# Swapping side chains on a minibinder for a DUF2147 protein

A tryptophan sits on a helix among glutamates, close to a glycine-rich strand. This patch of a DUF2147 domain-containing protein from Hyphomicrobiales was the site for an 80-residue minibinder. All structures and binding outcomes here were computed, not measured.

Target: MKRALLTAAIVLTASAAYAETQEECEAKWLAAEKAGIVFGVGMVGSTPTAAVDEETFLNADFATKTGFAVTLDCAVAGPGKHLGEIEFISNRTHKRLARWTPFKGLVVD

Starting binder: SEKEKRLKEIEKNFDLTKEEKKLFKKVKKAAKKGGKEGKKEFKKALEAFMKAVEKRQKEKKGFFFYSSLFFLVQRIMNLQ

Here is the predicted structure of the unmutated complex.
């Protein structure tokens, strides 16, 4: 029972009377990482930078690409805050694919 | 404390190299000190630990636990 409840921890959206929690955003990001869509996140200078699968990222529609940025922003900054920017790079080439800021949203290169 | 709980989560959930374990011991030691000096030492130790993990990630790539480790570290930094 406890293990099944932990597996159902994704259903923590049952706290959906609230905005998505930082923990829920983290879980979404980690699911994308397990799926091979994202490869990791780190800092380049002061900028959170995500390495993603280039084909998957570029082929996703704009709403989905933006969803990656919003999810990471939520996961790192937490409720009531925003990162100043996020950069997305190709895991393969390390070339920048997109940049997100809270004011401009996602800008694809 | 909450900081100590999250540090234990790191040890439990991540396979650390010898070098990383050595650096992490310094993180745990600094976490117990407190005060301005303790916070500076803790931040420095944690940054050194994360640099070692990031270096390994660049060499091996594709480790899932790097994002989760990044998130845990950010949470720990926010408890300061």
């Amino acid at each position: 029972m406890k293990r099944a409840l932990l597996t159902a921890a994704i259903v923590l959206t049952a706290s959906a009377a609230y905005a998505e929690t930082q923990e829920e955003c983290e879980a979404k990001w980690l699911a994308a990482e397990k799926a091979g869509i994202v490869f990791g996140v780190g800092m380049v200078g002061s900028t959170p930078t995500a390495a993603v699968d280039e084909e998957t990222f570029l082929n996703a529609d704009f709403a989905t690409k933006t969803g990656f940025a919003v999810t990471l922003d939520c996961a790192v900054a937490g409720p009531g805050k925003h990162l100043g920017e996020i950069e997305f790079i190709s895991n393969r080439t390390h070339k920048r694919l997109a940049r997100w800021t809270p004011f401009k949203g996602l800008v694809v290169d | 404390s909450e900081k100590e709980k999250r540090l234990k989560e790191i040890e439990k959930n991540f396979d650390l190299t010898k070098e990383e374990k050595k650096l992490f011991k310094k993180v745990k030691k600094a976490a117990k000190k407190g005060g301005k000096e303790g916070k500076k030492e803790f931040k420095k130790a944690l940054e050194a630990f994360m640099k070692a993990v990031e270096k390994r990630q660049k060499e091996k790539k594709g480790f899932f636990f790097y994002s989760s480790l990044f998130f845990l570290v950010q949470r720990i930094m926010n408890l300061q």

Every swap was in the binder. Each mutant was built on and compared with the reference, the best design up to that point, beginning with the sequence above.

## F64I/F70I/Q74R

Loop residue F64 had no steady contact. On the binder's fourth helix, F70 lay against target V41, G42, M43 and V76, and Q74 touched V76. The result was a predicted loss, with no reliable pose. Shrinking the ring or adding charge beside a valine may have hurt.

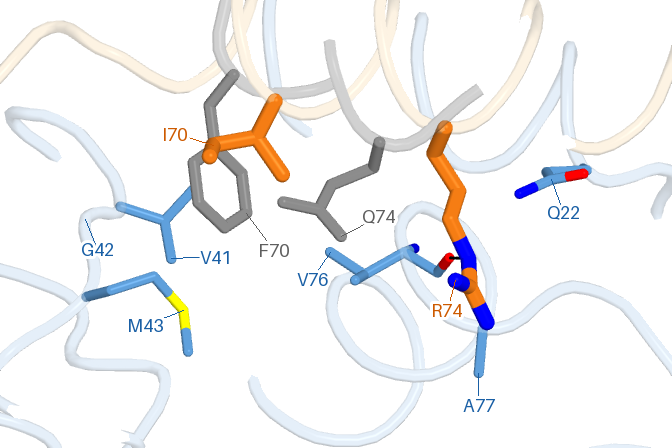
F70I and Q74R near target V41, M43 and V76, with old side chains gray, new ones orange and target residues blue. Here and below, any dashes link polar atoms that lie close in one sampled model; some don't hold up in repeat predictions, and the text doesn't count them.

## F65L/F71Y

F65 grazed target E33, while F71 nestled among E26, W29, L30, L72, A75 and V76. A large predicted loss followed, and the binder could not be placed with confidence. Tyrosine's hydroxyl may fit poorly in that mostly nonpolar space.

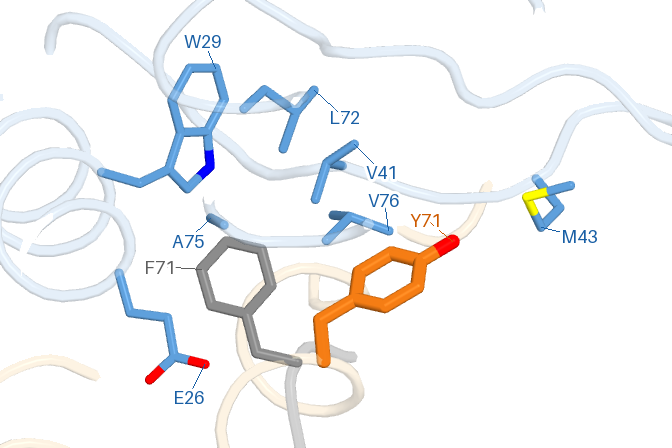
F71Y with target E26, W29, L72 and V76.

## Q57L/F64P

Neither Q57 nor F64 held a steady contact. Predicted binding was essentially unchanged, so the reference stayed. The new residues made no contacts either, but binder F65 now met target G40, V44 and T49, perhaps because proline reshaped the loop.

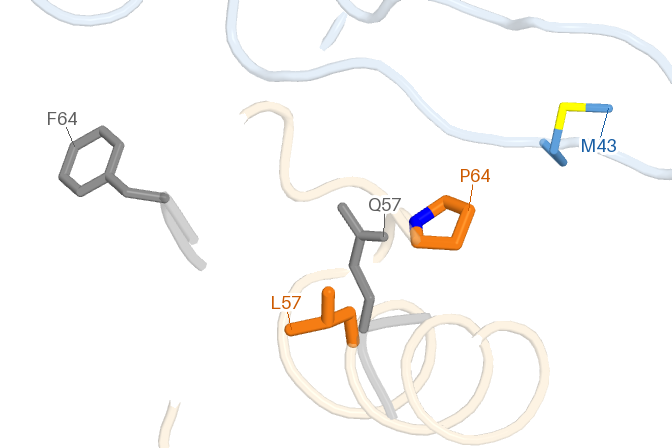
F64P and Q57L with target M43, the old binder overlaid on the new pose.

## E54I/F63Y/F64I/F71Y

E54 brushed target M43, F63 brushed F39, F64 had no partner, and F71 lay beside target W29. This mutant took a large predicted loss and had no trustworthy pose. Tyrosine at 71 was again a suspect, though never tested alone.

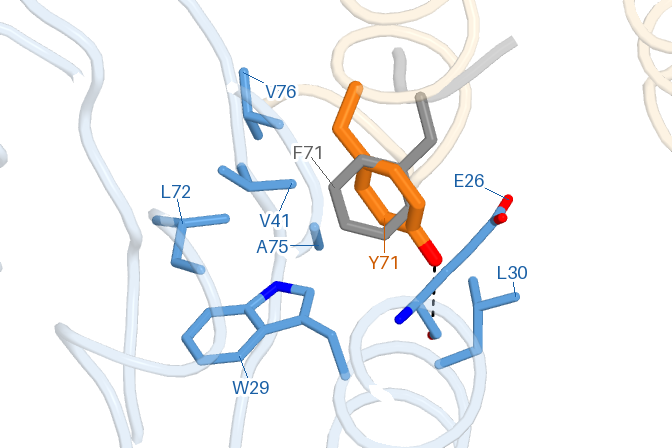
F71Y among target W29, L30, L72 and V76.

## S68L/Q74V/R75Y

S68 touched target L30 and Q74 touched V76, while R75 formed salt bridges with target E23 and E26. The swaps brought a predicted loss and left the pose uncertain. Removing a positive charge from beside two glutamates is a plausible cause.

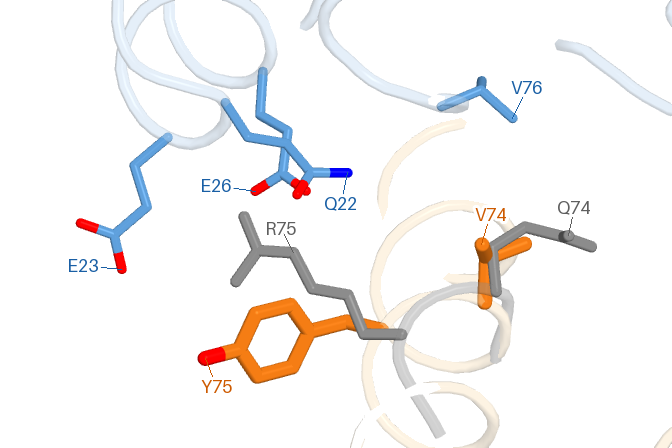
R75Y and Q74V near target Q22, E23, E26 and V76.

## F64M/S67L

F64 lacked a partner, but S67 hydrogen-bonded to target W29 and E33. The predicted loss was large, and no dependable pose emerged. Leucine is bulkier than serine and has no hydroxyl to make those bonds, which may explain it.

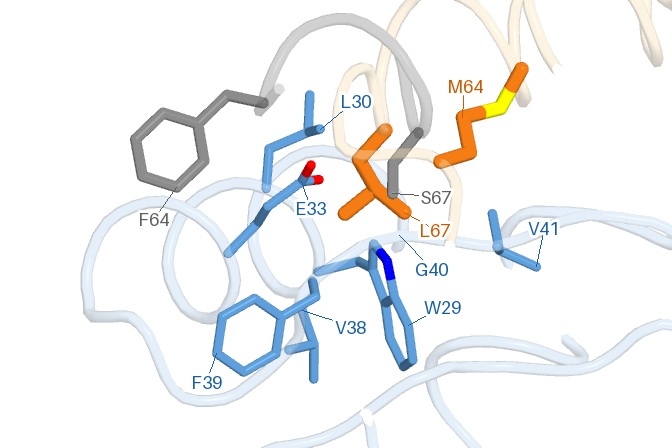
F64M and S67L near target W29, E33 and V41, the mutant overlaid on the earlier pose.

## F64P/F71I

These swaps replaced the idle F64 and the ring that touched both target helices, F71. They gave a predicted gain and became the reference.

I71 kept only target E26, A75 and V76. Binder F70 lost V76, and binder R75 lost its bridge to E23, but F65 again reached target G40, V44 and T49. Since proline had been neutral alongside Q57L, the smaller isoleucine may have helped the binder settle.

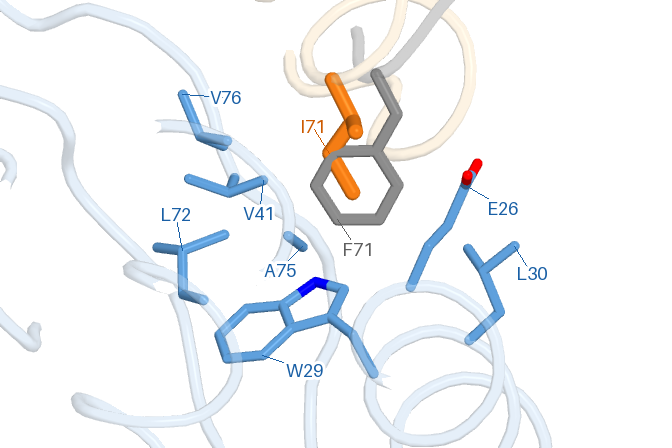
F71I with target E26, W29, A75 and V76.

## K51L/Q57L/Y66V

K51 and Q57 had no steady partners, and Y66 skimmed target V41. The mutant showed a predicted loss. The new side chains added no contacts. Binder F63 traded target F39 for I89, F65 lost A51, and I71 lost V76, suggesting a less favorable seating.

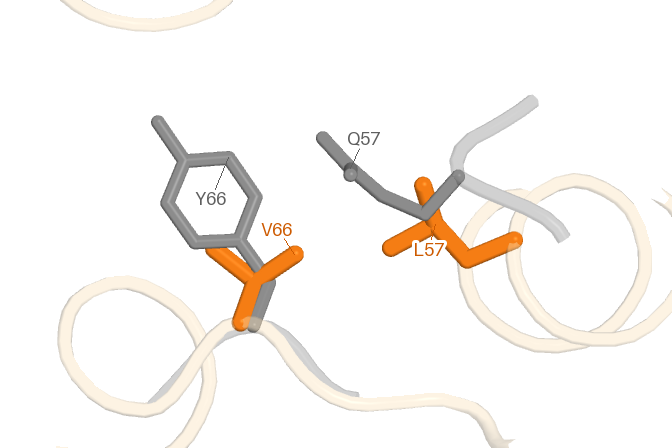
Y66V and Q57L, with no target residue close enough to draw.

## E54Q/S67T/Q74M

E54 grazed target M43, S67 hydrogen-bonded to W29, E33 and the V41 backbone, and Q74 rested on V76. A predicted gain made this the new reference.

Q54 hydrogen-bonded to the backbone of target M43, and M74 offered V76 a nonpolar partner. T67 gave up the W29 bond but kept the other two, also pressing against E33 and V41. Threonine adds a methyl while keeping the hydroxyl, which likely suits this spot, though the three swaps share the credit.

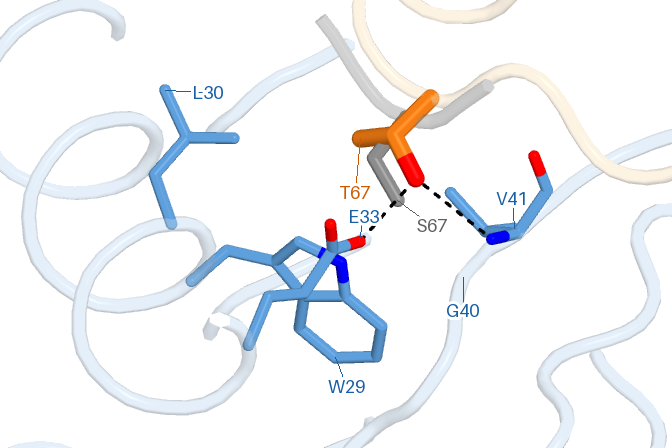
S67T beside target W29, E33 and V41.

## F63R/Y66F/R75K

F63 covered target F39, G40 and A51, and Y66 skimmed V41. R75 bridged to target E26 and hydrogen-bonded to the Q22 and A75 backbones. The outcome was a large predicted loss, without a credible pose. Arginine may be too polar for position 63, and lysine cannot match arginine's spread of hydrogen bonds at 75.

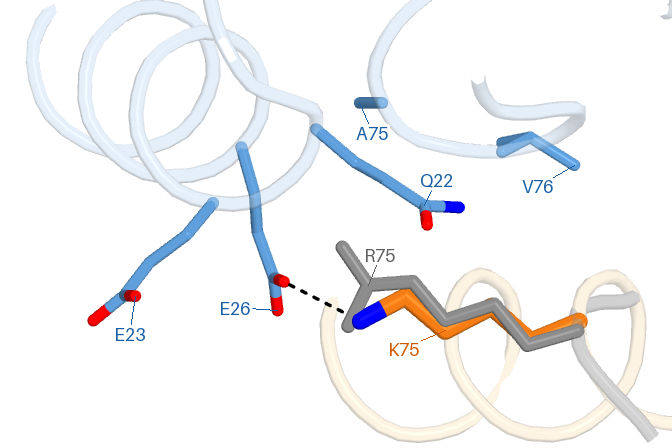
R75K near target Q22, E26 and A75.

## Q54Y/F63H/F65W

Q54 held the target's M43 backbone, F63 lay on F39, and F65 spread over G40, V41, G42 and their neighbors. Here too the predicted loss was large and the pose unresolved. Glycines let a flat ring lie close to a strand, and tryptophan may have been too big for that fit.

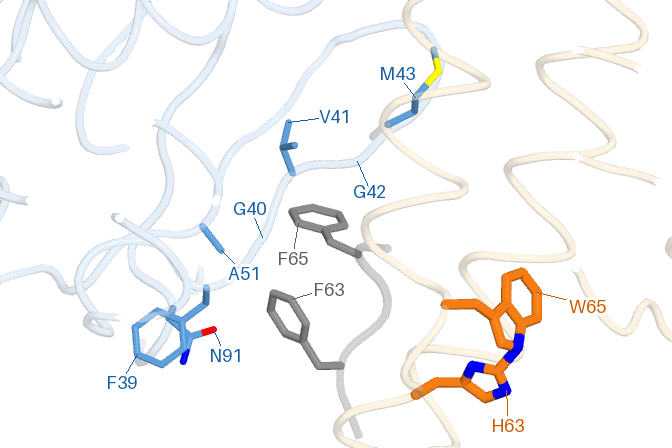
F65W and F63H over target F39 through M43, the mutant overlaid on the earlier pose.

## E47S/Q54N/F63V/R75Y

E47 touched target S46, Q54 bonded to M43, F63 covered F39, and R75 paired with E26. Together the swaps produced a large predicted loss, with no convincing placement. Three side chains shrank and the arginine's charge vanished, so several contacts may have gone at once.

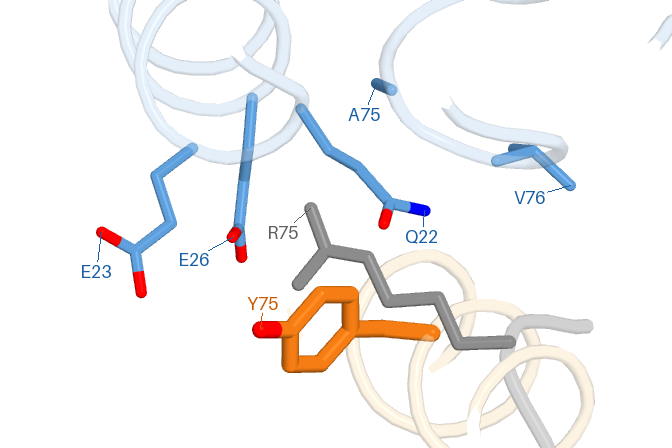
R75Y beside target Q22, E23 and E26.

## F63E/R75P

F63 lay on the target's strands, and R75 bonded to its helices. The prediction was a large loss, with the pose in doubt. Glutamate put a charge against a nonpolar patch, while proline removed the salt bridge and probably disturbed the binder's helix.

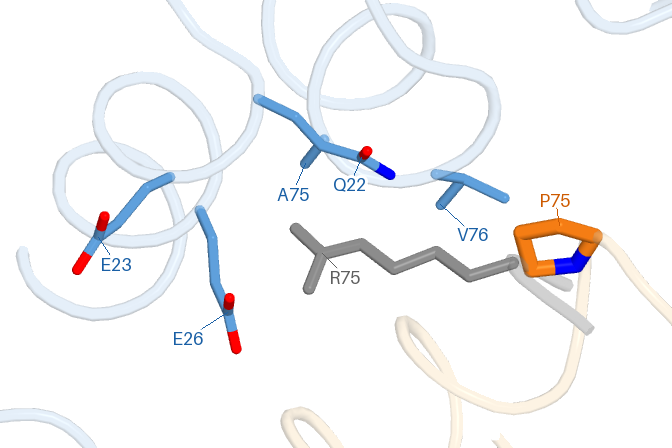
R75P near target Q22, E26 and V76.

## E47L/A48K/K61N/Y66V

E47 touched target S46, A48 and K61 had no steady contacts, and Y66 skimmed V41. This combination earned a predicted gain and took over as the reference.

L47 leaned on target M43, a natural hydrophobic pairing and the likeliest contributor. K48 and N61 made no contacts, and V66 only brushed V41. Binder F70 regained target V76, while F65 lost I89.

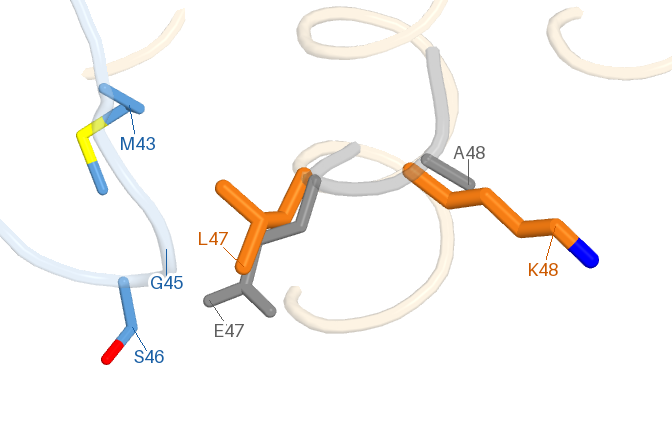
E47L and A48K near target M43, G45 and S46.

## V66F/Q80I

V66 just reached target V41, and the binder's terminal Q80 had no steady partner. The mutant suffered a large predicted loss. F66 still only grazed V41 and I80 stayed free, so the contacts do not explain the result.

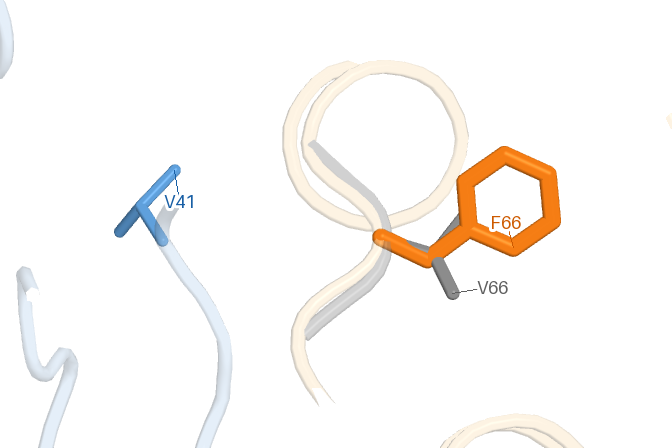
V66F next to target V41.

## A30I/K51L

A30, on the binder's second helix, made no contact, while K51 now touched target G45. The pair delivered a predicted gain and became the reference.

I30 had no target partner, but L51 met target M43, and binder M50 picked up G42. K51L had made no contact in the earlier mutant that lost ground. Its value may depend on neighbors such as L47 and Q54, though A30I could also have contributed.

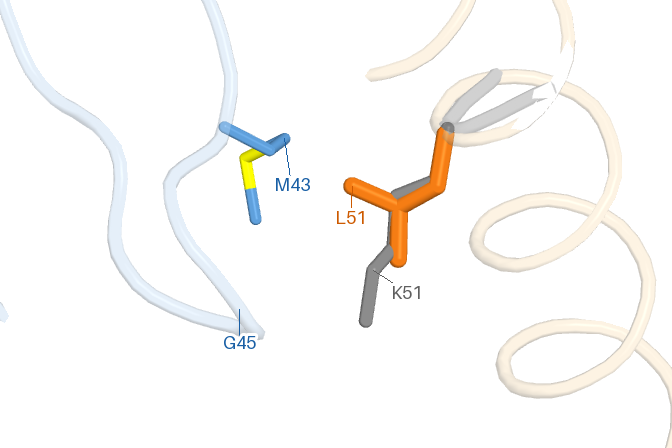
K51L with target M43 and G45.

## F65L/F70N/Q80N

F65 and F70 both covered the target's glycine-rich strand, with F70 also reaching P48, L72 and V76. Q80 grazed target K81. A large predicted loss resulted.

L65 merely brushed target E33, N70 made a hydrogen bond to the V41 backbone, and N80 had no partner. The binder shifted, and its L51 left target M43. A polar bond was probably poor compensation for two broad aromatic contacts.

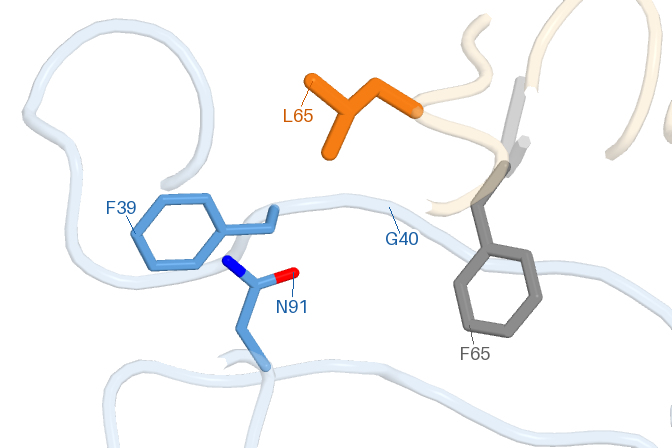
F65L near target F39, G40 and N91, the old binder overlaid on the new pose.

## The best design

The A30I/K51L mutant was the best overall, with a confidently modelled interface and a large predicted gain over the start. It also carried F64P/F71I, E54Q/S67T/Q74M and E47L/A48K/K61N/Y66V.

Final binder: SEKEKRLKEIEKNFDLTKEEKKLFKKVKKIAKKGGKEGKKEFKKALLKFMLAVQKRQKEKNGFPFVTSLFILVMRIMNLQ

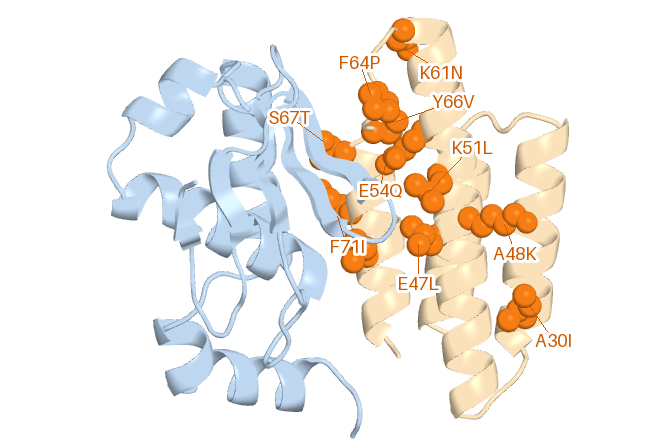
The final complex, with the target pale blue, the binder pale orange and changed side chains as orange spheres.

## What this target wants

The predictions favor phenylalanines at binder positions 63, 65 and 70, covering the target strand from F39 to M43. Around target M43, they favor hydrophobic side chains at 47, 50 and 51, plus a glutamine at 54 to bond with its backbone.

Against the target's helices, they favor a small hydroxyl-bearing residue at binder 67 for E33, and nonpolar I71 and M74 for V76. Binder R75 supplies the salt bridge to target E26, and binder N78 hydrogen-bonds to the V76 backbone.

Predicted losses accompanied every replacement of binder F63, F65, F70 or R75, as well as leucine at 67, tyrosine at 71 and phenylalanine at 66. Those are the swaps to avoid first, although each came with others and its individual cost remains an inference.